Q: An arginine flanked by phenylalanine and isoleucine marks a strand in this site on bacterial hypoxanthine phosphoribosyltransferase. The binder is a nanobody, numbered sequentially rather than by an antibody scheme.

The target: MEILFTQEAIQARVAELGREINQAYRSQDLTVVGILNGCFMFMGDLCKQFDASIQVDFARLSSYGNSDCPDEVKLLNDLRLDIRDRHVLIVDDILDTGQSLSKYREHLLTMGPRSVKLCTMIDKTARRQSAIEPDFYGFRIDDGFIVGYGLDFAERYRTLPAIYVLDPSETRAA

The starting binder: DVQLVESGGGLVQPGGSLRLSCAASESTFGKYDYAWYRQGPGEQRELVAVIFAYGGSQYADSVKGRFTISRDNAKNMVYLLMSNLRPEDTAVYYCNRILGKPWGQGTQVTVSS

The two are predicted to dock like this:
């Protein structure tokens, strides 16, 4: 596997994203909702860049990407915190097809927030099946199998401090 | 959808300099990150440098301090300034969006005495 984004580049971009997000919300009430498990490294680093008054919650989504249930999203947990009248920023590791995050954003909008925006470490554009775009993104790529910095393949590589490209032969795990 | 044309390659002596250019034809140029890759004889294509839409850059260890990537959003251009060239820098150089397709024809850089 080859390095795609170094730890140094990731750290620099996360700091810059933090400044962009702080400017966009300017001391407004913000709740950050991380999409587990993939968000965990990015969200941890990103939230350290924010002003001290943010709230943090998490969601687990499952994909029923089997043959019988096309790309439906199931919420595995309710939010702990009330998001009524708050600005909400969804944080995830990657926006790929956009189906799961589009549906989740629509779900959150039914709960009475002031706004719902999306931040992903990776914006992967070639396989997009929805009109959704990230309001904030780390790096933009066309396609590829990538791992590290929260991104996994079969629960492997998730904790690598940089982002790598897997060769297609490396995706044939037994 | 994306058309990228590389130019500026040539024959140069060790220690010399070249500036590669990449012309993009897409209207959304400013929204994308771009990279230079290279492929030496009998080798796989490798990432050399990245220029991000937000202005940062990243370099392979083998070229740090010698190569500089830049972009001109008004002209839809990406550049690679190569200094202190070595024989191992000999390759076809390609410009693309990160992990993008298709690849252009590239521009040949040959470093030889």
């Amino acid at each position: 596997m080859e390095i795609l984004f170094t730890q140094e580049a990731i750290q620099a971009r996360v700091a810059e994203l933090g400044r962009e997000i702080n400017q966009a919300y300017r001391s407004q009430d913000l709740t950050v909702v991380g999409i587990l498990n993939g968000c965990f490294m990015f969200m941890g680093d990103l939230c350290k860049q924010f002003d001290a008054s943010i709230q943090v919650d998490f969601a687990r989504l499952s994909s029923y990407g089997n043959s019988d249930c096309p790309d439906e999203v199931k919420l595995l947990n309710d939010l702990r915190l009330d998001i009524r009248d708050r600005h909400v920023l969804i944080v995830d590791d990657i926006l790929d097809t956009g189906q799961s995050l589009s549906k989740y954003r629509e779900h959150l909008l039914t709960m009475g927030p002031r706004s719902v925006k999306l931040c992903t470490m990776i914006d992967k554009t070639a396989r997009r099946q929805s009109a959704i775009e990230p309001d904030f993104y780390g790096f933009r790529i066309d396609d590829g199998f990538i791992v590290g910095y929260g991104l996994d393949f079969a629960e492997r590589y998730r904790t690598l401090p940089a982002i790598y490209v897997l060769d297609p032969s490396e995706t044939r795990a037994a | 959808d994306v058309q990228l044309v590389e130019s500026g390659g040539g024959l140069v002596q060790p220690g010399g300099s070249l500036r590669l250019s990449c012309a993009a034809s897409e209207s959304t140029f400013g929204k994308y990150d771009y990279a230079w890759y290279r492929q030496g004889p009998g080798e796989q294509r490798e990432l050399v440098a990245v220029i991000f839409a937000y202005g940062g850059s990243q370099y392979a260890d083998s070229v740090k301090g010698r190569f500089t990537i830049s972009r001109d959003n008004a002209k839809n251009m990406v550049y690679l300034l190569m200094s202190n060239l070595r024989p191992e820098d000999t390759a076809v150089y390609y410009c693309n969006r990160i992990l993008g397709k298709p690849w252009g024809q590239g521009t040949q850089v040959t470093v030889s005495s």

How should I read the outcomes?

A: All structures and binding effects here are computed, and would need confirming by experiment. Each round is compared with the parent, the best design so far.

Q: Does Phe52→Thr + Tyr54→Asn, in the binder's CDR2, raise, lower or preserve binding?

A: It lowers predicted binding sharply. In the parent, both rings lie against the target's Phe139, with Phe52 also meeting target Phe5, and Tyr54 target Arg13. The variant has no reliable placement, perhaps because small polar groups cannot cover this aromatic patch.

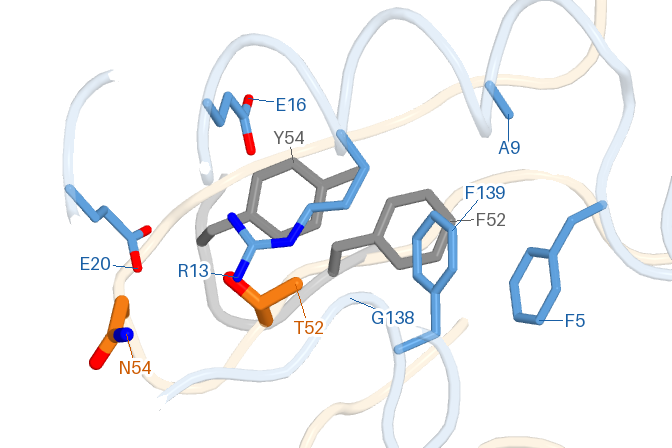
Phe52→Thr + Tyr54→Asn, with old side chains gray, new ones orange and target residues, including Phe5, Arg13 and Phe139, blue. Only one of the repeated predictions is pictured each time, with dashes for its possible hydrogen bonds; the text goes by what most predictions agree on, which may be fewer bonds.

Q: Could Tyr32→Lys + Arg97→Val cost the binder some grip?

A: Yes, the modelled grip loosens greatly, leaving no trustworthy pose. CDR1's Tyr32 rests on target Arg140, and CDR3's Arg97 forms a salt bridge with target Asp142. Lysine may repel that arginine, and valine cannot pair charges.

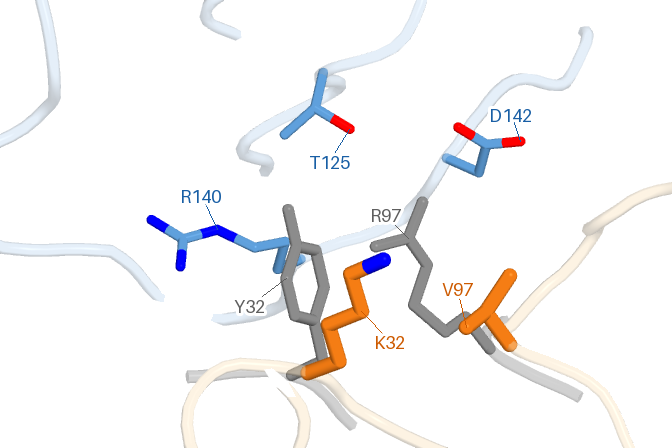
Tyr32→Lys + Arg97→Val beside target Thr125, Arg140 and Asp142.

Q: Does Lys31→Arg, in CDR1, reduce binding?

A: Yes, it is predicted to. Lysine makes backbone hydrogen bonds to target Tyr137 and Arg140. Arginine keeps only the second and gains a salt bridge to target Glu133, but brings its charge near Arg140, which may outweigh the gain.

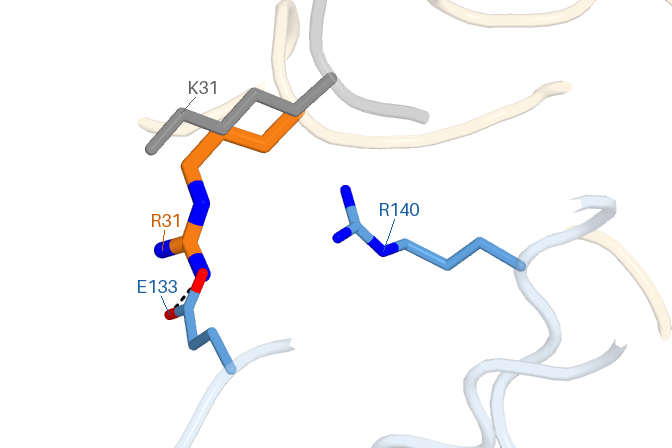
Lys31→Arg with target Glu133 and Arg140.

Q: What is the binding consequence of Tyr54→Trp + Ile98→Val?

A: Enhanced predicted binding, making this the parent. Tryptophan lies against target Ala12 and Arg13, where tyrosine meets Arg13 and Phe139. In CDR3, valine retains isoleucine's contacts with target Leu4, Phe5 and Ile141, though the backbone bond to Asp142 drops out. The broader ring may suit the target's helix, but neither change is tested alone.

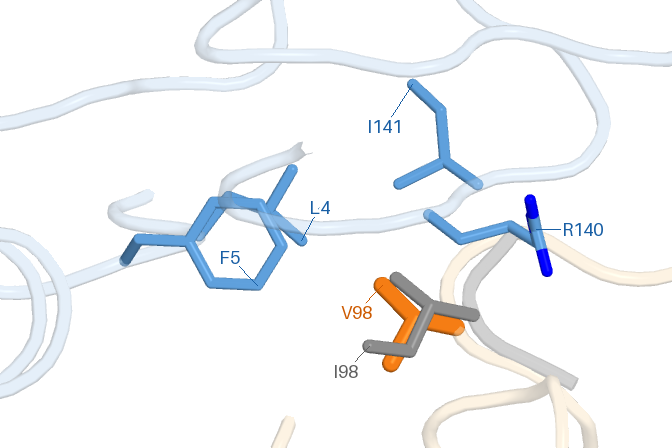
Ile98→Val among target Leu4, Phe5, Arg140 and Ile141.

Q: Is binding raised, lowered or preserved by Leu99→Val?

A: Greatly lowered, in the prediction. This CDR3 leucine touches target Leu4 and Val165, whereas valine touches Leu4 and Asp143. The shorter side chain probably cannot span the two hydrophobic residues.

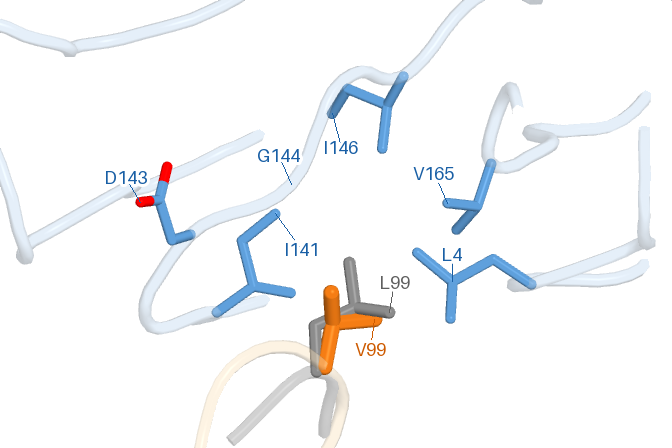
Leu99→Val near target Leu4, Asp143 and Val165.

Q: Might Asp33→His, in CDR1, loosen the grip?

A: No, the computed grip tightens, and the change is carried forward. Histidine keeps aspartate's hydrogen bond to the backbone of target Arg140 and adds packing against Phe139 and Arg140. That extra surface seems to outweigh lost contacts with target Ala9 and Ala12.

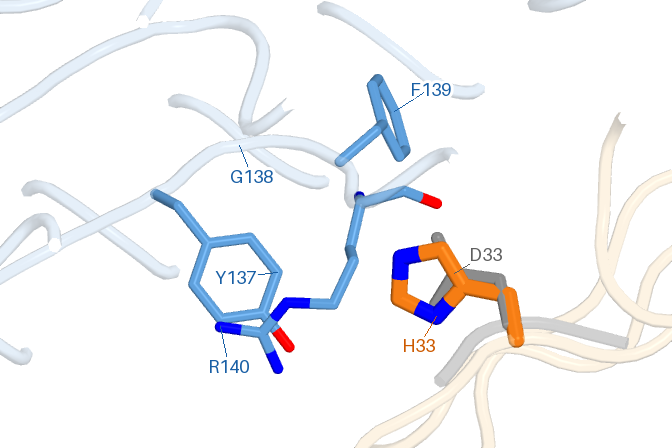
Asp33→His beside target Tyr137, Gly138, Phe139 and Arg140.

Q: Does Tyr32→Glu + Phe52→Arg reduce binding?

A: Yes, predicted binding falls steeply, with no dependable pose. The parent's Tyr32 leans on target Arg140, and its Phe52 on target Phe5 and Phe139. Glutamate could in principle attract Arg140, but both rings are gone, and a charged residue probably suits the phenylalanines poorly.

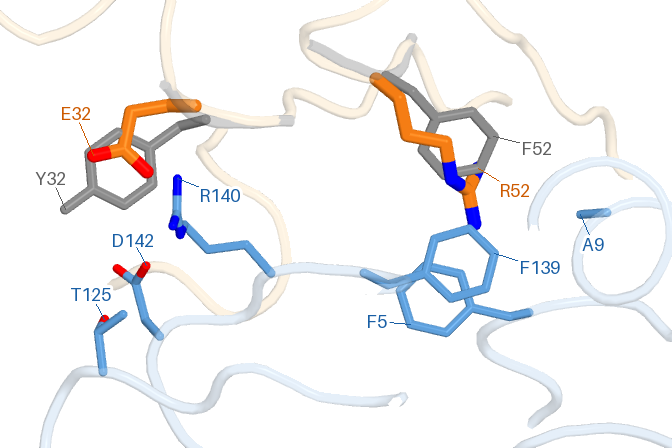
Tyr32→Glu + Phe52→Arg laid onto the parent's pose, near target Phe5, Phe139 and Arg140.

Q: How would you summarise Tyr32→Lys + Phe52→Leu?

A: Much reduced binding is expected. The same ring contacts are given up, and the binder's position becomes uncertain. Leucine is hydrophobic but may fit the target's phenylalanines less well. Since both variants containing Lys32 carry a second change, the blame cannot be divided.

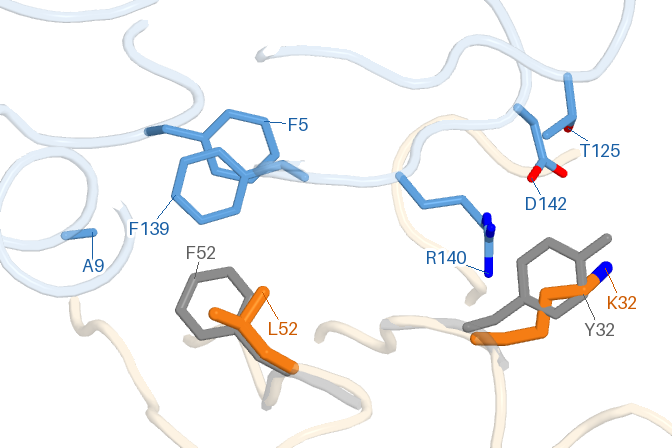
Tyr32→Lys + Phe52→Leu overlaid on the parent's pose, with target Phe5, Phe139 and Arg140.

Q: Does Ala53→Val + Gly100→Arg raise, lower or preserve binding?

A: It raises predicted binding and becomes the parent. Binder position 53 only grazes target Tyr137 either way, while Arg100 in CDR3 settles against target Asp142, which glycine hardly reaches. The binder's Tyr32 gains packing and a hydrogen bond with target Thr125, and its Leu99 a backbone bond with target Asp143, although CDR3 loses some hydrophobic contact. Arginine plausibly suits this acidic loop, but either change could be responsible.

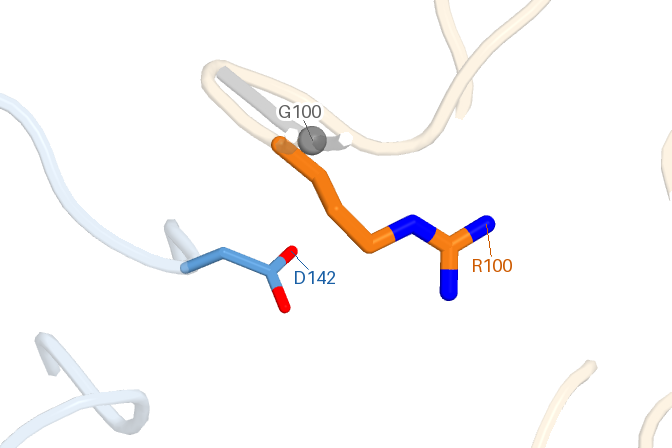
Gly100→Arg beside target Asp142.

Q: Could Val53→Ile cost some grip?

A: Yes, the modelled grip loosens. Both side chains merely brush target Tyr137, so local contacts do not explain it. Elsewhere, binder Leu99 gains contact with target Ile141, while binder Tyr32 loses its hold on target Thr125, which may matter more.

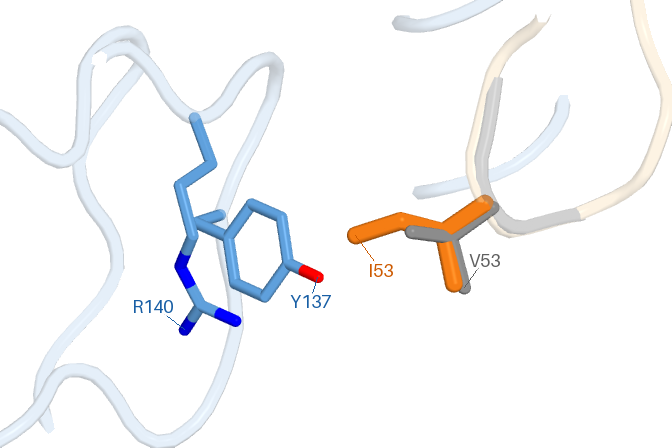
Val53→Ile near target Tyr137 and Arg140.

Q: Is binding reduced by Trp54→Tyr + Gln58→Leu?

A: Yes, it is predicted to drop heavily, and no convincing pose emerges. The parent's Trp54 covers target Arg13 and Phe139. Its Gln58, also in CDR2, hydrogen-bonds to the backbone of target Leu4 and Thr6, which leucine's side chain cannot do. Tyrosine is tolerated in the starting design, so losing glutamine is the likelier cause, though unproven.

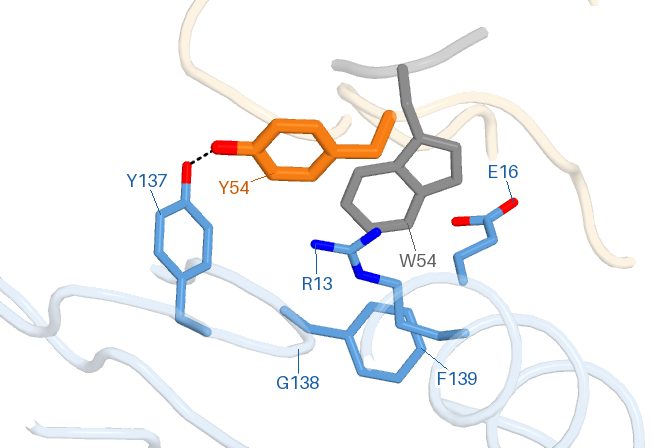
Trp54→Tyr with target Arg13, Glu16 and Phe139.

Q: What does His33→Thr mean for binding?

A: Greatly reduced predicted binding, without a settled pose. Histidine contacts target Phe139 and Arg140, and both it and the original aspartate bond to Arg140's backbone. Threonine's hydroxyl may fall short of that bond.

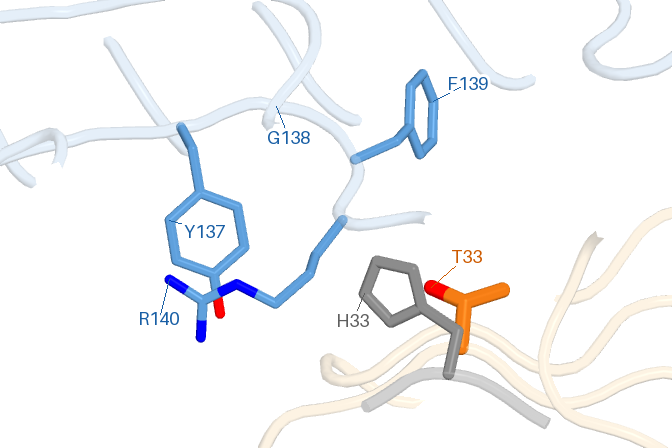
His33→Thr beside target Phe139 and Arg140.

Q: Does binding rise, fall or hold with His33→Ser + Trp54→Gln?

A: Computed binding falls a long way, and the binder cannot be placed reliably. Both parent rings touch target Phe139, and each meets a target arginine. Serine and glutamine presumably offer too little surface, and the bond to target Arg140 may go too.

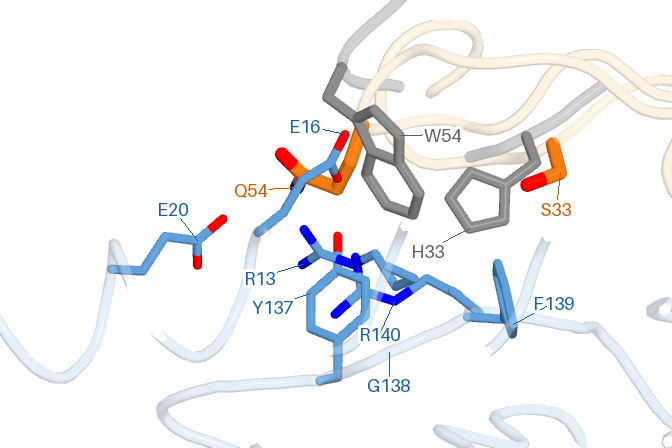
His33→Ser + Trp54→Gln near target Arg13, Phe139 and Arg140.

Q: Could Tyr32→Arg + Leu99→Arg weaken the grip?

A: Yes, the expected grip is far weaker, with no clear pose. Tyrosine engages target Thr125 and Arg140, and leucine target Leu4, Asp143 and Val165. One new arginine would face a like charge and the other a partly hydrophobic patch, so either could be at fault.

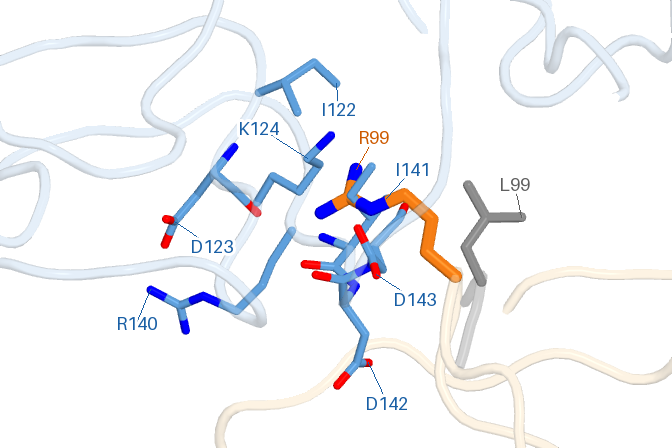
Leu99→Arg superimposed on the parent's pose, near target Ile141, Asp142 and Asp143.

Q: Does Val98→Ser + Leu99→Glu reduce binding?

A: Yes, severely in the prediction, leaving the pose unresolved. The parent's pair rests on target Ile141, Leu4 and Val165, and bonds backbone to backbone with Asp142 and Asp143. Polar replacements probably forfeit that packing, and glutamate may repel the aspartates.

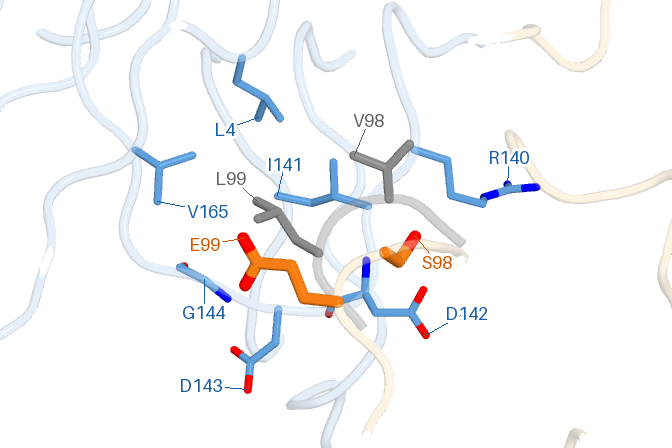
Val98→Ser + Leu99→Glu laid onto the parent's pose, among target Leu4, Ile141, Asp143 and Val165.

Q: Which design is best overall?

A: The one carrying Asp33→His + Ala53→Val + Tyr54→Trp + Ile98→Val + Gly100→Arg, predicted to bind far better than the start.

Its sequence: DVQLVESGGGLVQPGGSLRLSCAASESTFGKYHYAWYRQGPGEQRELVAVIFVWGGSQYADSVKGRFTISRDNAKNMVYLLMSNLRPEDTAVYYCNRVLRKPWGQGTQVTVSS

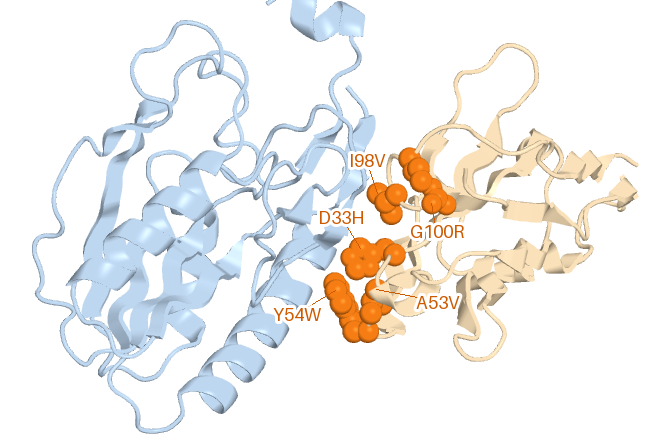
The final complex, with the target pale blue, the binder pale orange and side chains differing from the start as orange spheres.

Q: What does this target want from a binder?

A: The predictions favor rings at binder positions 32, 33, 52 and 54, covering the target's Arg140, Phe139, Phe5 and Arg13, with His33 and Gln58 hydrogen-bonding to the target's backbone. In CDR3, they favor hydrophobic Val98 against target Ile141, leucine's reach at 99 toward target Leu4 and Val165, and arginines at 97 and 100 beside target Asp142.

They disfavor trading those rings or hydrophobic residues for charged or small polar ones, though most of that evidence comes from paired changes. Even conservative changes need care: arginine at 31, isoleucine at 53 and especially valine at 99 all weaken predicted binding.